# Reshaping a minibinder against an archaeal thermal regulator

The starting design is a helical, 79-residue minibinder lying across helices, loops and strands of the lineage-specific thermal regulator protein from unclassified Candidatus Bathyarchaeota.

Starting design: GKEELLKIFRFYFGEDGDELFNFLADEAREILKAKSPEELEAKAVYLAKFIKDQVSAKGLTLEVLVDLSMSMIEYAKNQ

Target: MAGVESEKLPQNFRKEIVQRVSRNFLDILVLRLIQTEPMWGYKIIKKTEKLFGIKLRHGALYPLLNQLEKKGFVRSRKVAKGGRVRKVYEITPKGIQLVDSYYDFLREQLQRLDIKEV

Structure prediction before any mutation:
Amino acid sequence: MAGVESEKLPQNFRKEIVQRVSRNFLDILVLRLIQTEPMWGYKIIKKTEKLFGIKLRHGALYPLLNQLEKKGFVRSRKVAKGGRVRKVYEITPKGIQLVDSYYDFLREQLQRLDIKEV
Amino acid sequence: GKEELLKIFRFYFGEDGDELFNFLADEAREILKAKSPEELEAKAVYLAKFIKDQVSAKGLTLEVLVDLSMSMIEYAKNQ
Repeated sequence: MAGVESEKLPQNFRKEIVQRVSRNFLDILVLRLIQTEPMWGYKIIKKTEKLFGIKLRHGALYPLLNQLEKKGFVRSRKVAKGGRVRKVYEITPKGIQLVDSYYDFLREQLQRLDIKEV
Repeated sequence: GKEELLKIFRFYFGEDGDELFNFLADEAREILKAKSPEELEAKAVYLAKFIKDQVSAKGLTLEVLVDLSMSMIEYAKNQ
């Protein structure tokens, strides 16, 4: 990629795209995170910011996790350590199927768009 | 002050104390944007409920977590 075009792209366009994606695909991003390893809600917030540049607040995450668990895409477990118990979320087989189906659909659409008439 | 709050966080959360202190300080700064004392208190209670759901420890009641959340809001206000 030529550095000139990349250097001239405003960071506010990238930030705007990230905000639009986070509004519509946050559940998929969270599922992908916990697919890598089970984690508690605080770690999800930290990893979302580090990996995706999305500042996820507890007020958005907590209802999302409750909804994902209600729909069967995640489950939670109590994990005891050092006299403390953490609520750790992990993806379910149904959640994995959702993530896989989402990316299969996108992959198919991108391949169709890449085909040129010539 | 900061050092006293850090001791409370370390007491309740152990090795996670410093990170949770920083997390709650950041969430408290957002809660300070509330438009009324009633909205601020409701958001503090909701934050306390979130933490209560995420971690359990001896003596870590919802009342303690609400008090801790309000203390973090006061701390953030004075920064």

Binder helix 2 runs past target W40, Y42 and R57, helix 3 covers target H58 and Y62, and helix 1 reaches target R84. Residues belong to the binder unless assigned to the target. All structures and outcomes here are computed predictions, with nothing measured at the bench.

## E to D at position 19

E19 rests against target Y42 and shares a backbone hydrogen bond with it. The mutant is predicted to bind better and becomes the working design. D19 keeps the packing without the hydrogen bond, so the contacts do not explain the gain.

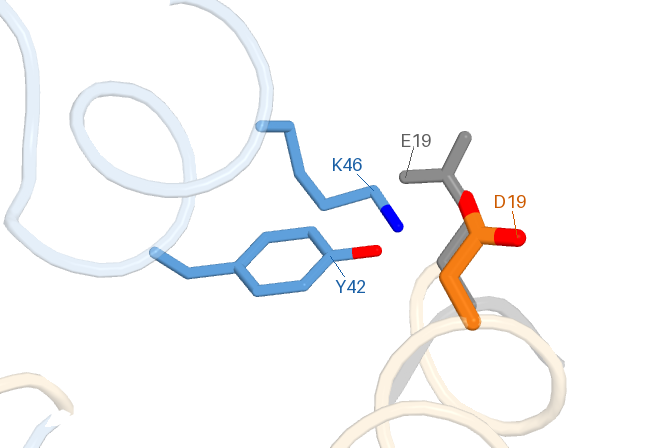
E to D at position 19 near target Y42 and K46, with the old side chain gray, the new orange and target residues blue. Dashes in these pictures mark polar contacts in a single prediction; the discussion ignores those that don't recur across predictions.

## F to M at position 13, E to D at 15, D to S at 16

F13 grazes target R84, E15 pairs with target K81, and D16 meets target W40 and R86. Computed binding drops sharply, and the mutant is discarded. No reliable pose emerges; weakened salt bridges may contribute.

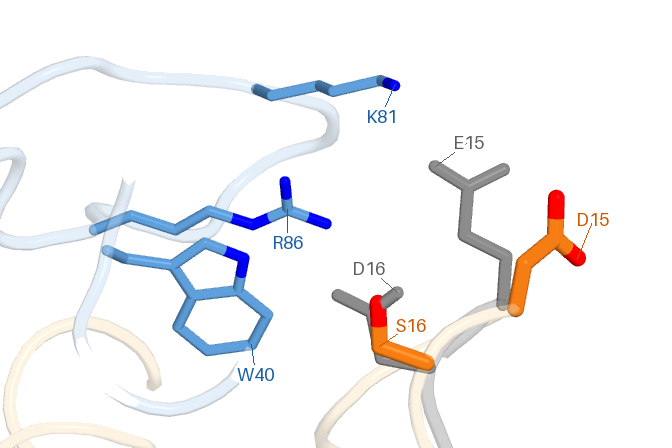
D to S at 16 and E to D at 15, overlaid on the earlier pose by target W40, K81 and R86.

## K to G at position 49

K49 only brushes target Y62. The calculation disfavors the replacement, so lysine stays for now. G49 remains marginal, while E27 loses a hydrogen bond to the backbone of target H58, and E15 and D53 gain polar contacts. Glycine may loosen helix 3.

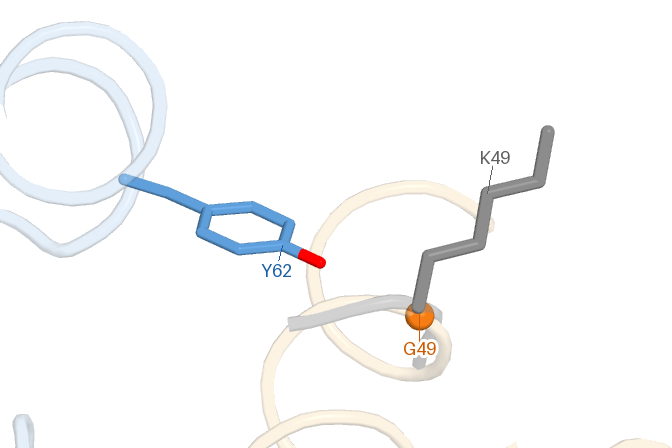
K to G at 49 beside target Y62.

## K to G at position 49, V to F at 55, K to P at 58

K49 skims target Y62, loop residue V55 lightly touches target W40, V85 and R86, and K58 has no lasting partner. Computed binding goes up, and all three replacements carry forward. F55 packs against target W40, R84 and R86, while P58 grazes target G83. The larger ring or a stiffer loop plausibly outweighs the glycine's cost.

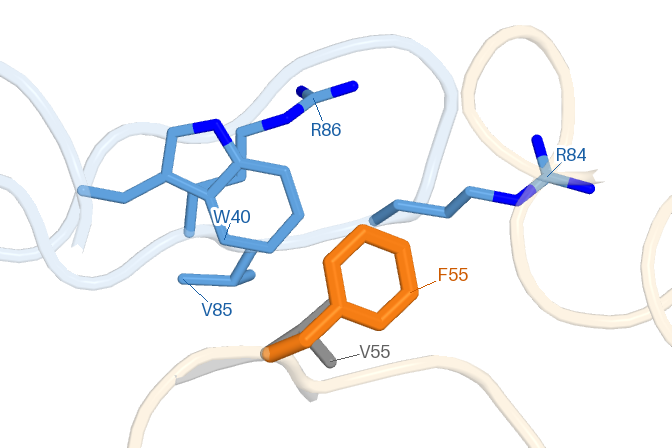
V to F at 55 among target W40, R84, V85 and R86.

## F to E at position 11, Y to W at 12, G to E at 14

F11 and Y12 make backbone hydrogen bonds with target R84, which G14 just reaches. These replacements are expected to hurt and are dropped. Both bonds survive and E14 adds a salt bridge to that arginine, so the cost may lie within the binder's fold.

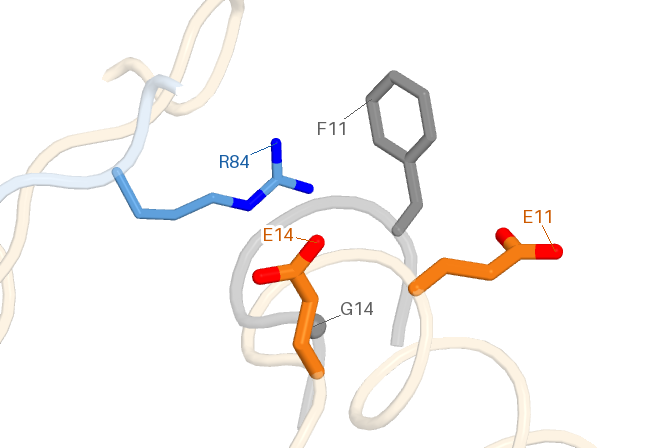
G to E at 14 and F to E at 11 around target R84.

## R to L at position 10, F to L at 13, E to A at 27

R10 and F13 brush target R84, while E27 salt-bridges target R57 and hydrogen-bonds to target H58. Predicted binding is far worse, and the working design stands. The mutant has no dependable placement, possibly because alanine can make neither polar interaction.

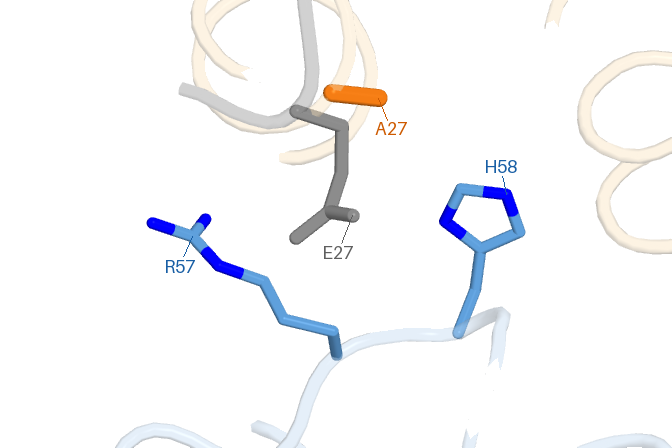
E to A at 27, overlaid on the earlier pose by target R57 and H58.

## F to V at position 13, E to D at 30, D to Q at 53

F13 is peripheral, whereas E30 and D53 pair with target R57 and K87, respectively. Strongly disfavored by the calculation, this mutant is set aside. Its pose is uncertain, but shortening one acid and neutralizing another could weaken both bridges.

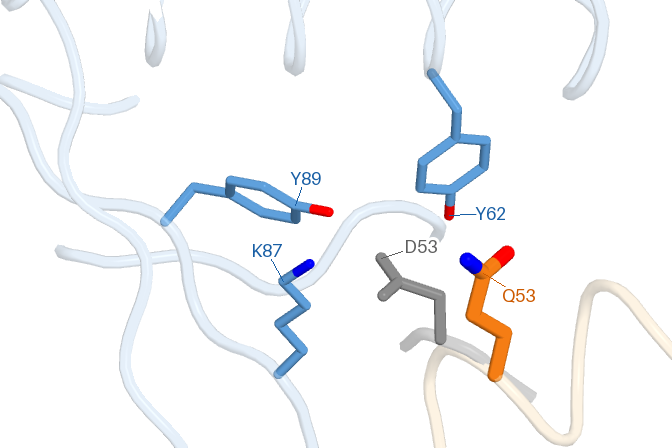
D to Q at 53 near target Y62, K87 and Y89.

## Y to K at position 46, L to F at 47, P to E at 58

Y46 lies against target H58 and Y62, L47 shares that histidine, and P58 skims target G83. Computed binding falls steeply, so nothing is kept. F47 still meets the histidine, but K46 disengages and F50 loses some packing. Lysine is probably a poor partner for this aromatic patch.

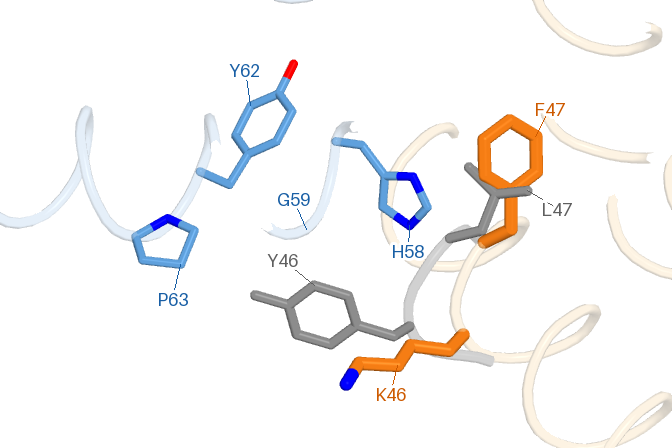
Y to K at 46 and L to F at 47 facing target H58, G59, Y62 and P63.

## F to Y at position 11, E to M at 27, Y to F at 46

F11 bonds with target R84, E27 with target R57 and H58, and Y46 covers the aromatic patch. The mutant is predicted to bind much worse and is dropped. It cannot be placed with confidence. Losing the E27 charge is a plausible cause, though the aromatic swaps may also matter.

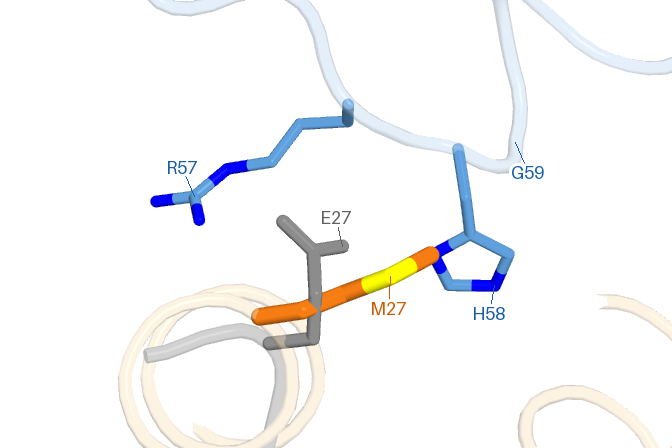
E to M at 27, overlaid on the earlier pose by target R57, H58 and G59.

## M to A at position 72

M72, in helix 4, makes no persistent target contact. Trimming it is expected to hurt badly, so methionine stays. A72 is equally uninvolved, yet Y46, F50 and D53 each lose some packing, despite gains nearby. Methionine probably supports helix 3 from within the binder.

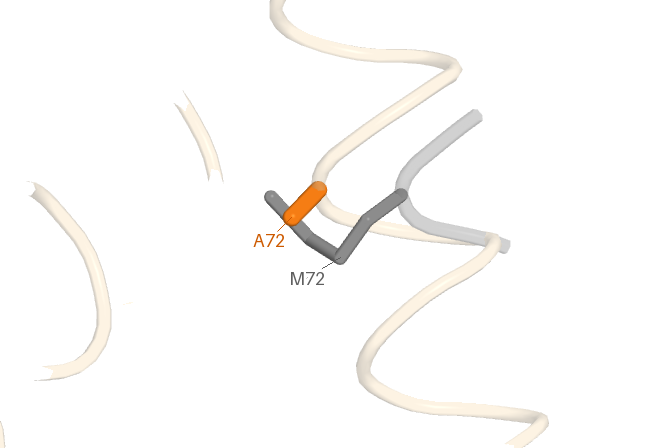
M to A at 72, with no target residue close enough to draw.

## D to L at position 16, D to Y at 26, L to Q at 47

D16 pairs with target R86, D26 with target K55 and R57, and L47 leans on target H58. The calculation heavily disfavors the set, and none is retained. No convincing pose appears; removing two acids probably suits this basic surface poorly.

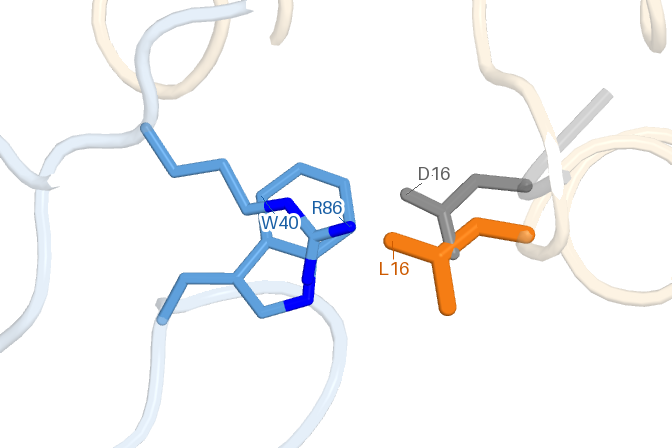
D to L at 16 beside target W40 and R86.

## F to L at position 13, D to G at 26, Y to D at 46

F13 grazes target R84, D26 bridges target K55 and R57, and Y46 contacts target H58 and Y62. Computed binding plunges, leaving the working design unchanged. G26 forms no salt bridges, D46 trades packing for a hydrogen bond to the histidine, and L20 loses its packing. Both contact helices seem less well seated.

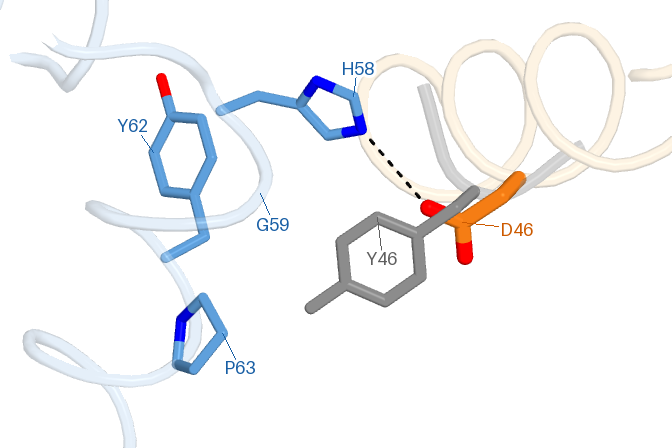
Y to D at 46 facing target H58, G59, Y62 and P63.

## F to M at position 23, E to D at 27, E to M at 30

Along helix 2, F23 covers target Y42 and I45, and both glutamates pair with target R57. Much weaker binding is predicted, and the mutant is discarded. M23 misses the isoleucine, and the arginine loses its bridges to positions 26, 27 and 30. D27 still bonds to target H58 but may be too short to serve both partners.

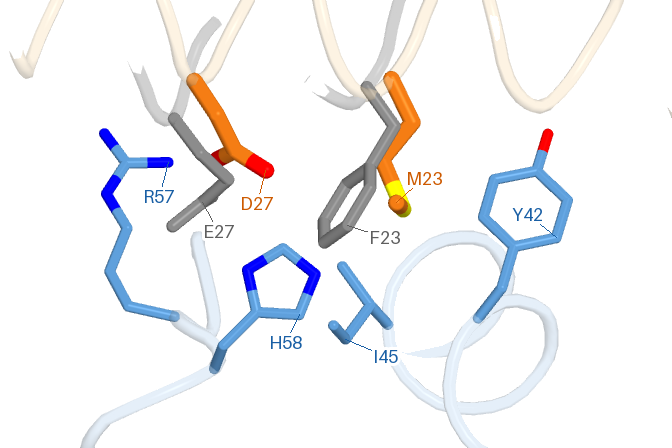
F to M at 23 and E to D at 27 against target Y42, I45, R57 and H58.

## F to A at position 9, L to F at 24, A to V at 76

These residues, in helices 1, 2 and 4, have no regular contact with the target. The calculation favors the mutant, which becomes the working design. The new side chains also stay off the interface, but Q54 gains packing against target W40. Together they may repack the binder and adjust its binding face.

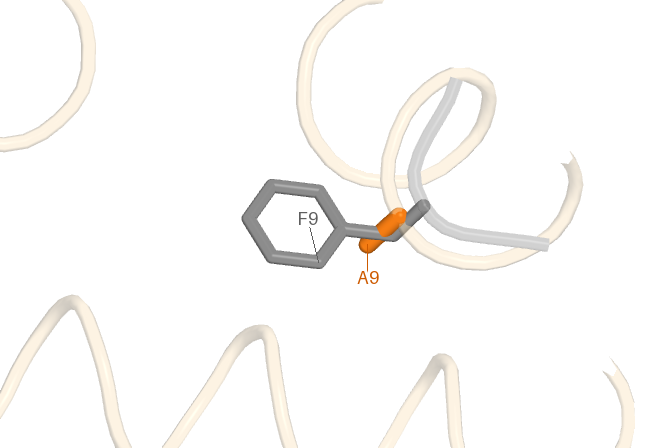
F to A at 9, with no target residue near enough to show.

## F to N at position 11, E to S at 30, F to N at 50

F11 bonds with target R84, E30 pairs with target R57, and F50 spans target G41, I45, H58 and Y62. The replacements are expected to hurt greatly and are left out. N11 keeps its backbone bond, but S30 lacks the salt bridge and N50 loses the glycine and isoleucine. Asparagine is probably too small and polar here.

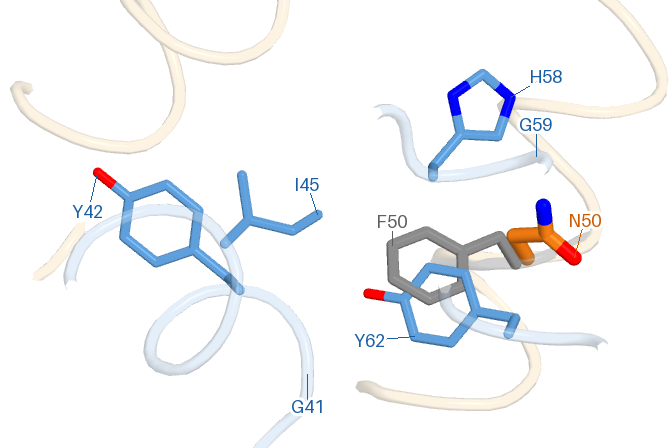
F to N at 50 among target G41, Y42, I45, H58, G59 and Y62.

## E to D at position 27, D to A at 53, Q to M at 54

E27 and D53 pair with target R57 and K87, while Q54 hydrogen-bonds to target G41, K87 and Y89. Computed binding goes far down, and the working design holds. The pose is unresolved, but alanine and methionine seem unlikely to sustain this polar network.

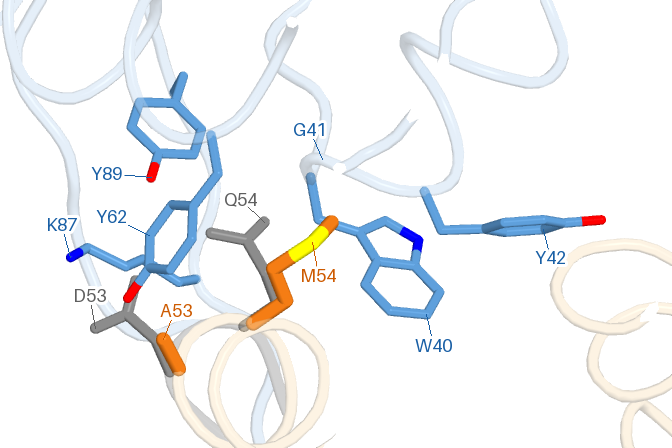
Q to M at 54 and D to A at 53, overlaid on the earlier pose by target W40, G41, Y42, Y62, K87 and Y89.

## F to Y at position 13, L to V at 20, L to M at 47

F13 brushes target R84 and R86, L20 sits against target W40 and Y42, and L47 meets target H58. This mutant is predicted to bind far worse and is not kept. No trustworthy pose results; valine may be too short to reach the two rings.

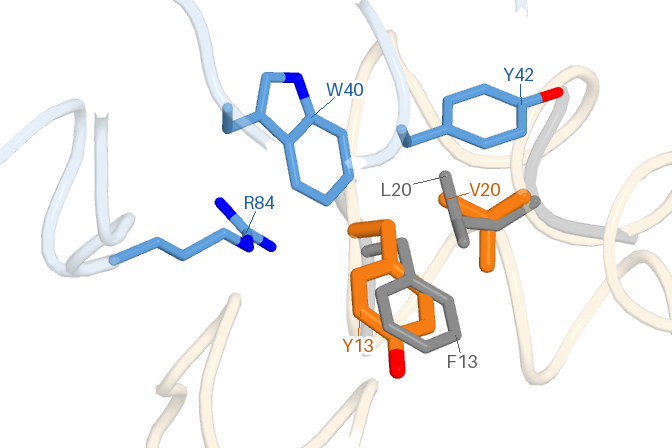
L to V at 20 and F to Y at 13 near target W40, Y42 and R84.

## The final design and what the target wants

The best design, predicted to bind far better than the start, carries A9, D19, F24, G49, F55, P58 and V76.

Final design: GKEELLKIARFYFGEDGDDLFNFFADEAREILKAKSPEELEAKAVYLAGFIKDQFSAPGLTLEVLVDLSMSMIEYVKNQ

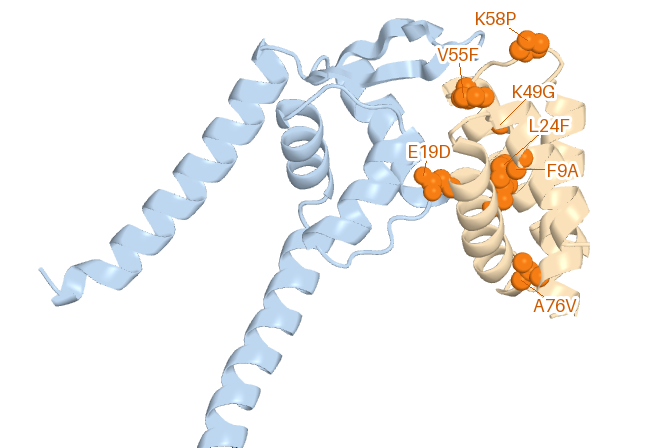
The final complex, with the target pale blue, the binder pale orange and side chains differing from the start as orange spheres.

The predictions favor a hydrophobic center bordered by acids. L20 and F23 cover target W40, Y42 and I45; Y46, L47 and F50 cover the patch around target H58 and Y62; and F55 lays a ring against target W40, R84 and R86. Acids at 26, 27 and 30 meet target K55 and R57, while those at 15, 16, 19 and 53 meet target K81, R86, K46 and K87. Aspartate is preferred over glutamate at 19, and Q54 ties target helix and strands together through hydrogen bonds.

The calculations argue against removing those acids, shortening E27, or putting small or charged residues in the hydrophobic center, although that evidence comes from combined replacements. Every mutant altering F13 also fares poorly, though none isolates it. Keep a bulky residue such as methionine at 72, and avoid introducing G49 alone: predicted binding also depends on positions with little or no target contact.